The target was the co-chaperone DjlA N-terminal domain-containing protein from Arenicella.

Target sequence: MLCSDNAPIYAFMKPTIPPKAALLLATITITAIDGELDAHEMAIINRLDGFKTTDDWNTAIAVWNDTPLEDCIPLVAASLDEKQQRIAMANMFDIAMADGYLDEAENLLLRAYANTFEVSEADIEKIVDVITIKNDRSKF

Starting binder sequence: MTEEERREFLERFGTPEGTILSMRAYLAAVATGTDPDEEAAVAAAERVMDEEGITDPDDRELFVRFLIHRLRFRTGLAAIRALAFGVPPPAQ

A model of the two together, with the target as the first chain:
């Protein structure tokens, strides 16, 4: 008699999660450390549309609910490939910079993600430059 | 919080809107100090639910139980700082 019929399912709860759930989890963590939510941050979260009622949303929320933020960071890194990590990094910066500046807690979290993803400072500068340009409404 | 209660919570609050409510309650609870207790969690959850018009007793009880559970997994800024500077926690 092999293992119980359902034991392998629970025994195989993996240390990674689906990439879309990992992207959503990353956006949850940067939003939560801010301490305030606004319409711009919700608009950016909704830009990842198609996830509002999916298993990926449920997975991300379940992980957030049971996992300290410092353990979410390596989980996200393990669940995304290099290109997906760059996408997550850019989206987290876009969310954090929605009100025009980074506070200390947001900056620290973004540095933790960047170091864990091994994203260079030069690449971070490129991301910040593009976000600053696209958010500048002063010329209109 | 039981596995069935977790599943029910996710069914009722596992949406972007429910996530925002959960995060507001969590942040309100931790704002009272570095080590909030169950009383602080209940007060924070009730404040958020009152503001959002959540009146169903079963929903309110489930939300409170969730917040007490979530506070077991508080974030330590020292641990995030270690990741930012390349000194990760010991192996999991």
């Amino acid at each position: 008699m092999l293992c119980s019929d359902n034991a392998p399912i629970y025994a195989f709860m993996k240390p990674t999660i689906p990439p879309k759930a990992a992207l959503l989890l990353a956006t949850i963590t940067i939003t939560a450390i801010d301490g305030e939510l606004d319409a711009h941050e919700m608009a950016i979260i909704n830009r990842l549309d198609g996830f509002k009622t999916t298993d990926d949303w449920n997975t991300a929320i379940a992980v957030w609910n049971d996992t300290p933020l410092e353990d979410c960071i390596p989980l996200v890194a393990a669940s995304l490939d290099e290109k997906q990590q760059r996408i997550a990094m850019a989206n987290m910066f876009d969310i954090a910079m929605a009100d025009g500046y980074l506070d200390e807690a947001e900056n620290l979290l973004l540095r933790a993600y960047a170091n864990t993803f091994e994203v260079s400072e030069a690449d971070i500068e490129k991301i910040v430059d593009v976000i600053t340009i696209k958010n500048d409404r002063s010329k209109f | 919080m039981t596995e069935e209660e977790r599943r029910e919570f996710l069914e009722r609050f596992g949406t972007p809107e429910g996530t925002i409510l959960s995060m507001r309650a969590y942040l309100a609870a931790v704002a009272t100090g570095t080590d909030p207790d169950e009383e602080a969690a209940v007060a924070a959850a009730e404040r958020v639910m009152d503001e959002e018009g959540i009146t169903d007793p079963d929903d309110r009880e489930l939300f409170v139980r969730f917040l007490i559970h979530r506070l077991r997994f508080r974030t330590g800024l020292a641990a995030i700082r270690a990741l930012a500077f390349g000194v990760p926690p010991p192996a999991q």

All structures and binding effects described here were computed, and however plausible, none was measured.

## Trial 1: F73M and L83K

Binder loop residue F73 lay against the target's D66, T67 and P68. L83, in helix 5, touched target E70, I73 and A112, and its backbone hydrogen-bonded to N115. With F73M and L83K, predicted binding was far weaker, and the starting design remained the template. No reliable complex emerged. Losing the ring or placing a charge beside nonpolar residues could each have been responsible.

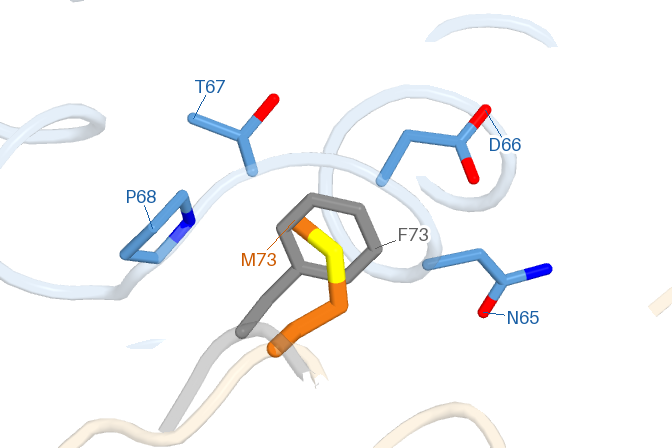
F73M near target N65, D66, T67 and P68, with the old side chain gray, the new one orange and target residues blue. Each close-up shows one of several predicted models, with close polar atoms joined by dashes; a bond that most other predictions lack is treated as absent in the text.

## Trial 2: F66N and R81E

F66, in binder helix 4, rested on target N65, and R81, in helix 5, on target L108. The pair F66N and R81E was predicted to improve binding and entered the template. The new asparagine hydrogen-bonded to N65, while the glutamate still touched L108. An amide may suit N65 better than a ring does, although this trial did not separate the substitutions.

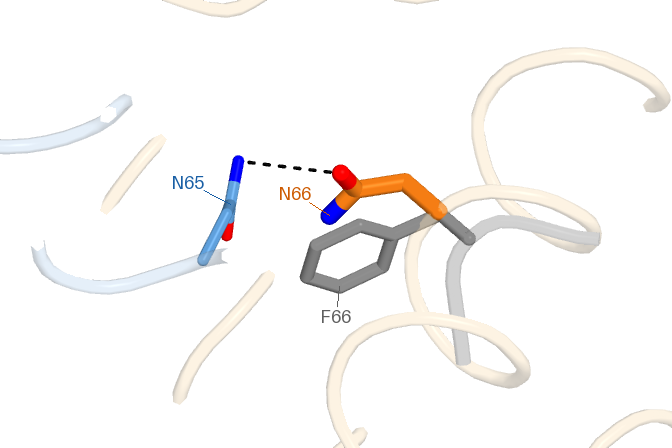
F66N beside target N65.

## Trial 3: T19V and Y26L

In binder helix 2, T19 contacted target I28, W57 and I61, and Y26 met target W64. T19V with Y26L gave a predicted loss, and neither was kept. The valine no longer reached I28, and the leucine had no lasting contact. Both substitutions thus thinned the hydrophobic packing, which probably outweighed a new hydrogen bond from the binder's G14 backbone to W57.

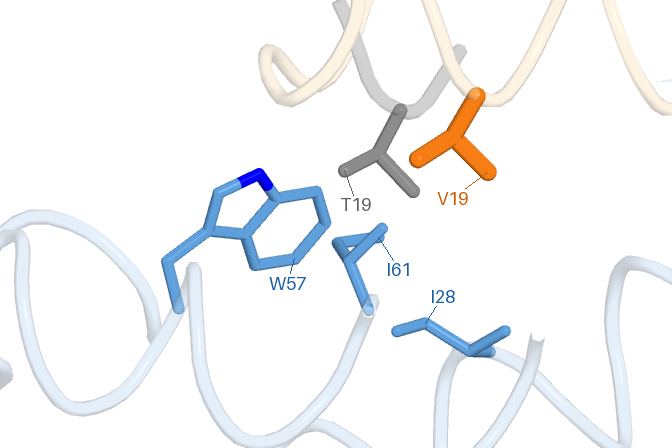
T19V with target I28, W57 and I61.

## Trial 4: F13A and F73Y

F13, in binder helix 1, made no persistent target contact, whereas F73 covered target N65, D66 and P68. The predicted effect of F13A with F73Y was strongly negative, so the template stood. The variant could not be placed with confidence. Alanine may have left a cavity within the binder, or the added hydroxyl may have fitted poorly at the interface.

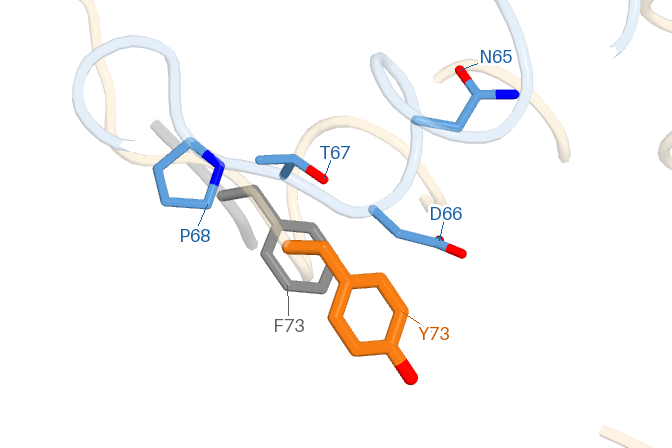
F73Y, overlaid on the template's pose, near target N65, D66, T67 and P68.

## Trial 5: A79T and L83I

Both A79 and L83, in binder helix 5, touched target E70, with L83 also meeting I73, A112 and N115. The variant carrying A79T and L83I was predicted to bind more tightly and became the template. The threonine stayed on E70, and the isoleucine kept all the leucine's partners except I73. Nearby, binder T75 gained a hydrogen bond to the E70 backbone and L77 reached target A105, although F85 left L108. The two branched side chains may have reseated this segment more favorably.

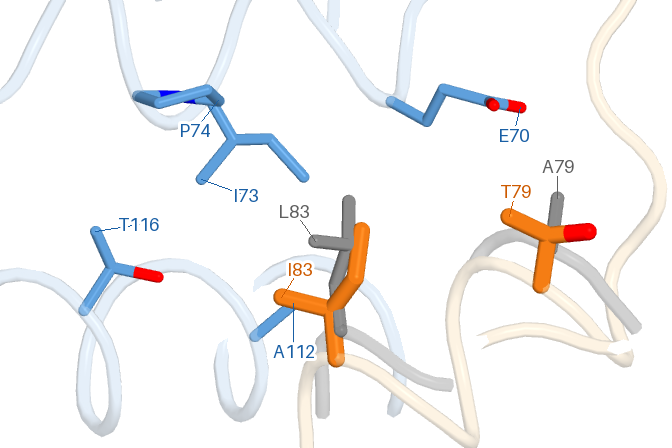
L83I and A79T among target E70, I73, P74, A112 and T116.

## Trial 6: L10W and R72M

L10, in binder helix 1, sat on target I61 and A62, while R72, in helix 4, had no regular partner on the target. L10W and R72M together were predicted to impair binding severely and were discarded. The tryptophan additionally reached N58, and the methionine made no steady contact. However, binder T19 lost target I28 and M23 lost A32, suggesting that the bulky ring displaced helix 2.

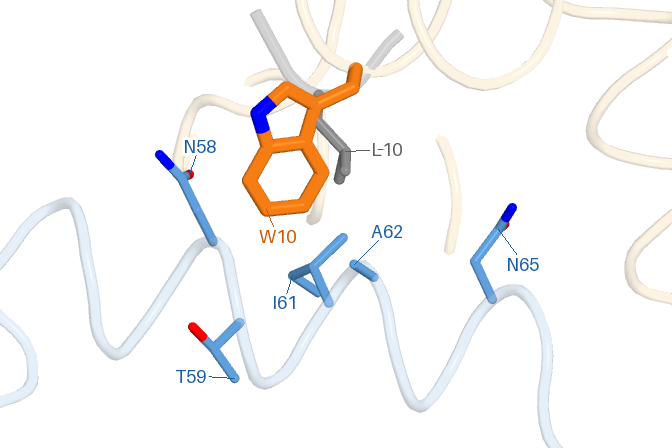
L10W with target N58, I61, A62 and N65.

## Trial 7: V30R

V30, in binder helix 2, made no sustained contact with the target. Predicted binding was stronger with V30R, which was carried forward. The arginine formed no lasting contact either, but the interactions around target E70 shifted: it gained a salt bridge from binder R74, a hydrogen bond from T79 and packing from I80. Binder T75 lost its hydrogen bonds to the L69 and E70 backbone. The effect was apparently indirect, and the contacts did not reveal its origin.

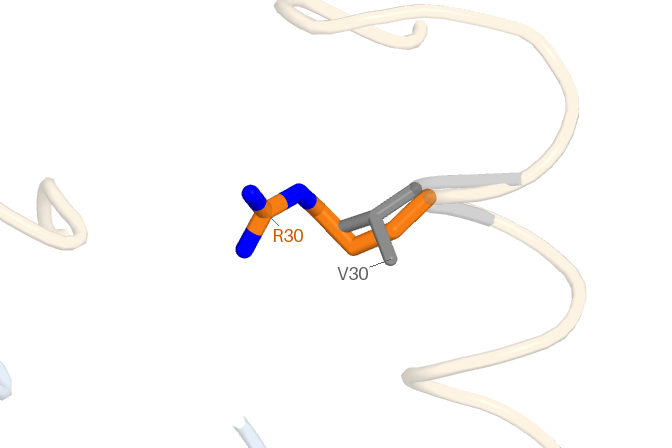
V30R, with no target residue near enough to draw.

## Trial 8: E81R

Binder E81 only grazed target L108. Restoring arginine through E81R left predicted binding essentially unchanged, and the template kept glutamate. The arginine lay on L108 and formed a salt bridge with target E104. Binder T75 regained its hydrogen bonds, but the E70 contacts acquired in trial 7 disappeared, so the changes may have cancelled. This tolerance of either charge suggested that F66N had mattered more in trial 2.

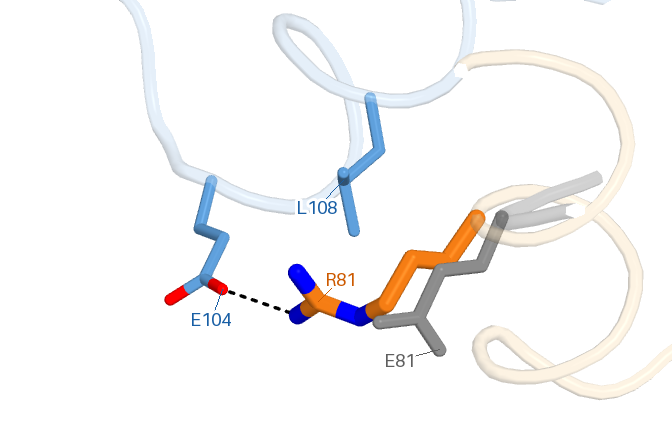
E81R beside target E104 and L108.

## Trial 9: R70E and A84S

R70, in binder helix 4, hydrogen-bonded to the backbone of target W64 and T67 and leaned on W64 and N65. A84, in helix 5, touched target R111 and A112. R70E with A84S brought a large predicted loss and was rejected. No dependable binding mode was found. Glutamate cannot donate hydrogen bonds to backbone carbonyls as arginine does, though the serine may also have disturbed close packing.

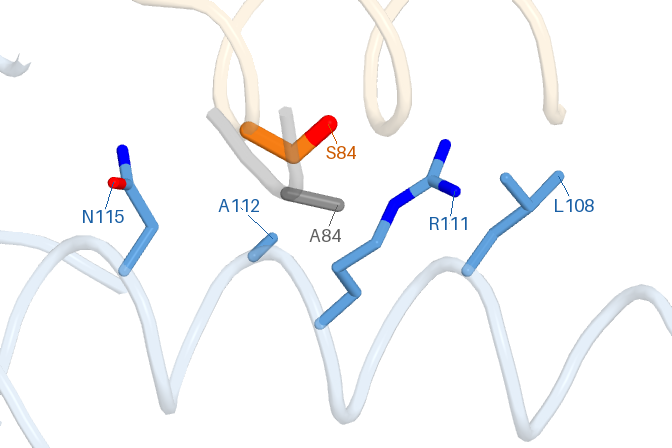
A84S near target L108, R111, A112 and N115.

## Trial 10: M23D and N66Y

M23, in binder helix 2, packed against target I28, A32 and W64, and binder N66 hydrogen-bonded to target N65. With M23D and N66Y, the design was predicted to bind much more weakly, and the template was retained. Its placement on the target was uncertain. Burying a carboxylate in a hydrophobic patch was a likely cost, perhaps compounded by removal of the asparagine's amide.

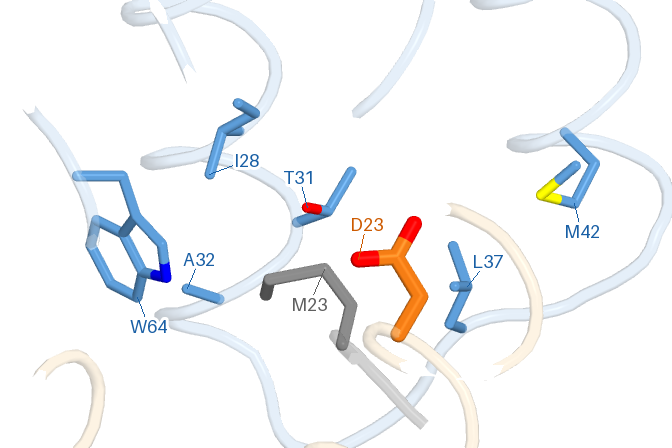
M23D, overlaid on the template's pose, among target I28, T31, A32, L37, M42 and W64.

## Trial 11: F9L

F9, in binder helix 1, brushed target I61 and N65. The predicted effect of F9L was sharply negative, and phenylalanine stayed. The variant yielded no trustworthy complex. Such marginal contacts did not explain this result; the ring may instead have supported the binder's fold.

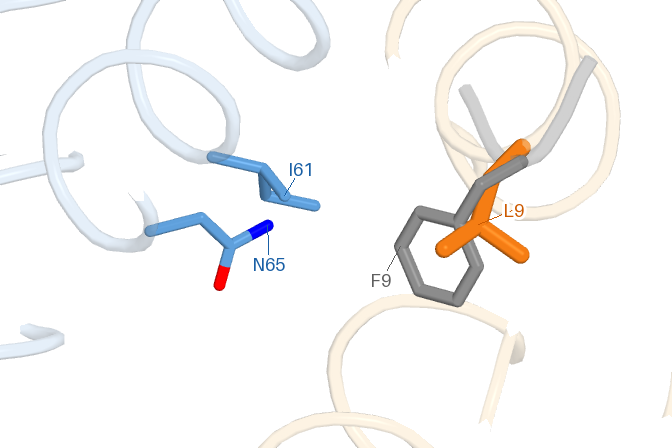
F9L near target I61 and N65.

## Trial 12: R70Q and G76F

Binder R70 held the backbone of target W64 and T67, while binder loop residue G76 lightly touched target E70. Predicted binding fell steeply with R70Q and G76F, and both were dropped. No convincing arrangement was obtained. Glutamine, like glutamate in trial 9, lacks arginine's reach and positive charge, but replacing glycine with a large ring could also have distorted the loop.

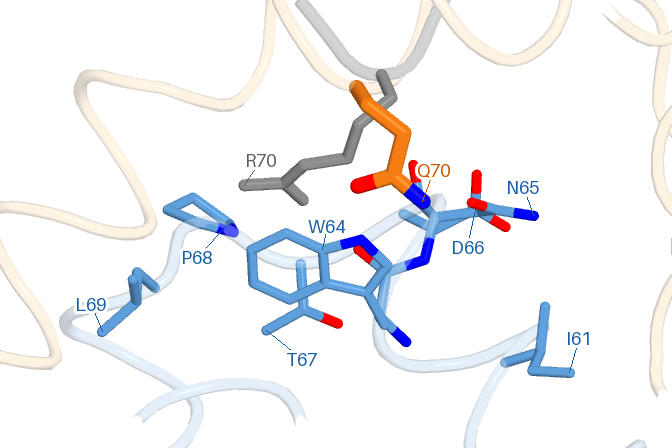
R70Q, overlaid on the template's pose, near target W64, N65, T67 and their neighbors.

## Trial 13: E11T

E11, in binder helix 1, made only glancing contact with target N58. E11T was predicted to impair binding and was not adopted. The threonine had no stable contact. Farther away, binder R70 lost its hydrogen bond to target T67, and R74 and T79 lost their polar links to E70, though T75 and L77 gained contacts. Threonine's lower helix propensity might have contributed, but the cause was unclear.

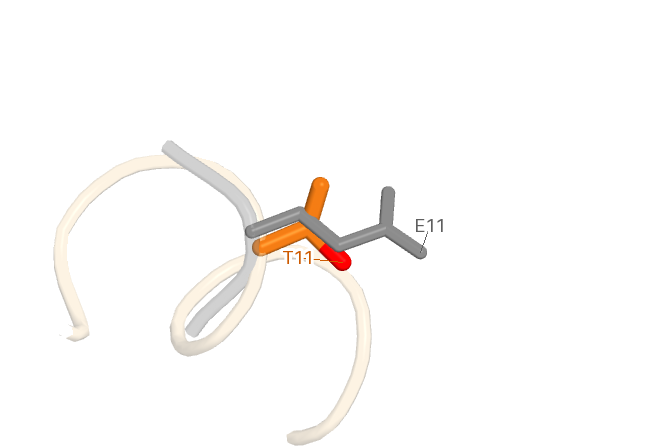
E11T, with no target residue within drawing range.

## Trial 14: G14F and T19S

The backbone of binder loop residue G14 hydrogen-bonded to target N58, and binder T19 touched target I28, W57 and I61. Combining G14F and T19S produced a large predicted loss, leaving the template unchanged. The complex could not be modelled confidently. Phenylalanine may have strained the loop, while serine lacks the methyl group with which threonine probably packed.

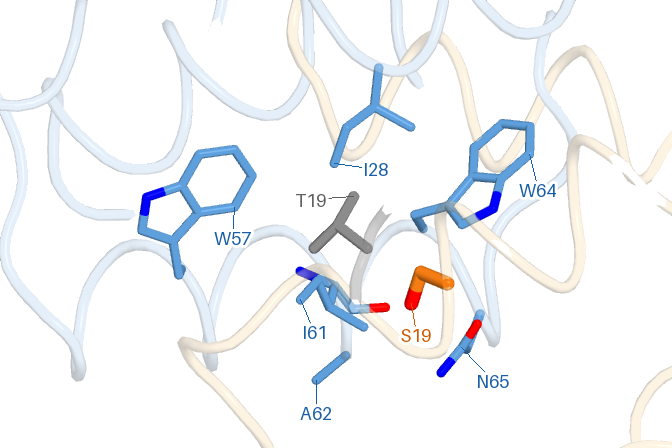
T19S, overlaid on the template's pose, near target I28, W57, I61 and W64.

## Trial 15: M23V

Binder M23 reached target I28, A32 and W64. M23V gave a predicted gain and joined the template. The valine kept A32 but exchanged I28 and W64 for T31 and L37, while binder R24 gained contact with L37 and L27 with target D34. A shorter side chain that remained nonpolar, unlike the earlier aspartate, probably let helix 2 settle closer to this target loop.

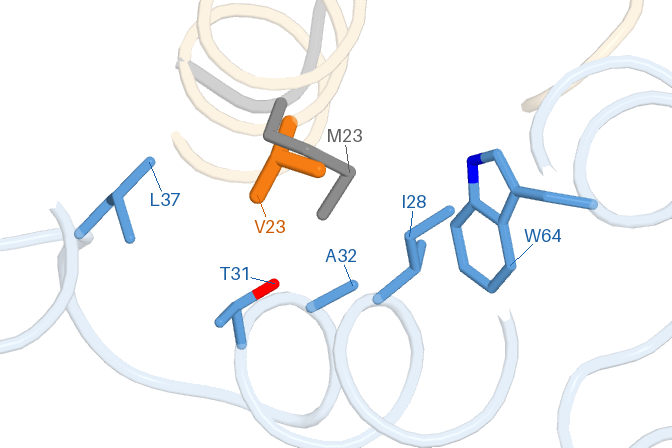
M23V among target I28, T31, A32, L37 and W64.

## Trial 16: Q92H

Q92, the binder's C-terminal residue, had no consistent target contact. Q92H made no appreciable difference to predicted binding and was not retained. The histidine likewise found no steady partner, as expected for a position outside the interface.

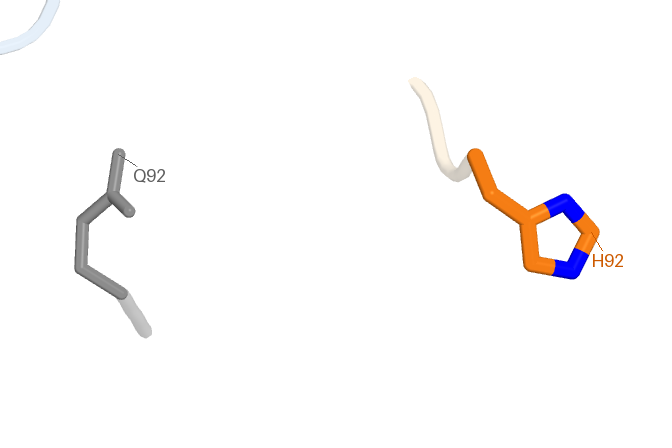
Q92H, with the template overlaid on the variant's pose and no target residue close enough to draw.

## The resulting design and the target's preferences

The best design came from trial 15 and carried M23V, V30R, F66N, A79T, R81E and L83I. It formed a confidently modelled interface and was predicted to bind far more tightly than the starting design.

Final binder sequence: MTEEERREFLERFGTPEGTILSVRAYLAARATGTDPDEEAAVAAAERVMDEEGITDPDDRELFVRNLIHRLRFRTGLATIEAIAFGVPPPAQ

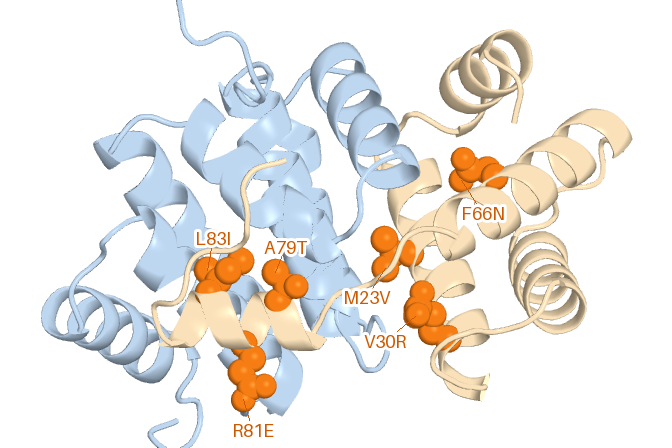
The final complex, with the target pale blue, the binder pale orange and the substituted side chains as orange spheres.

The predictions favored close, largely nonpolar packing from binder L10, T19, I20, V23, Y26 and L27 across the target surface formed by I28, A32, L37, W57, I61 and W64. Position 23 preferred a compact hydrophobic side chain. Binder I80, I83 and A84 covered a second patch around target L108, L109 and A112.

Between these patches, the favored design met target residues 64 to 70 mainly with polar groups: binder N66 for N65, R6 and H69 for D66, R70 for the backbone, and R74 and T79 for E70, with the F73 ring over P68. Binder position 81 tolerated either charge, and arginine was favored over valine at 30 despite making no steady contact.

The predictions argued against F9L and E11T individually. Less certainly, because these changes were tested only in pairs, they discouraged charge at binder positions 23 and 83, bulk at 10, 14 and 76, and replacement of T19, Y26, R70 or F73.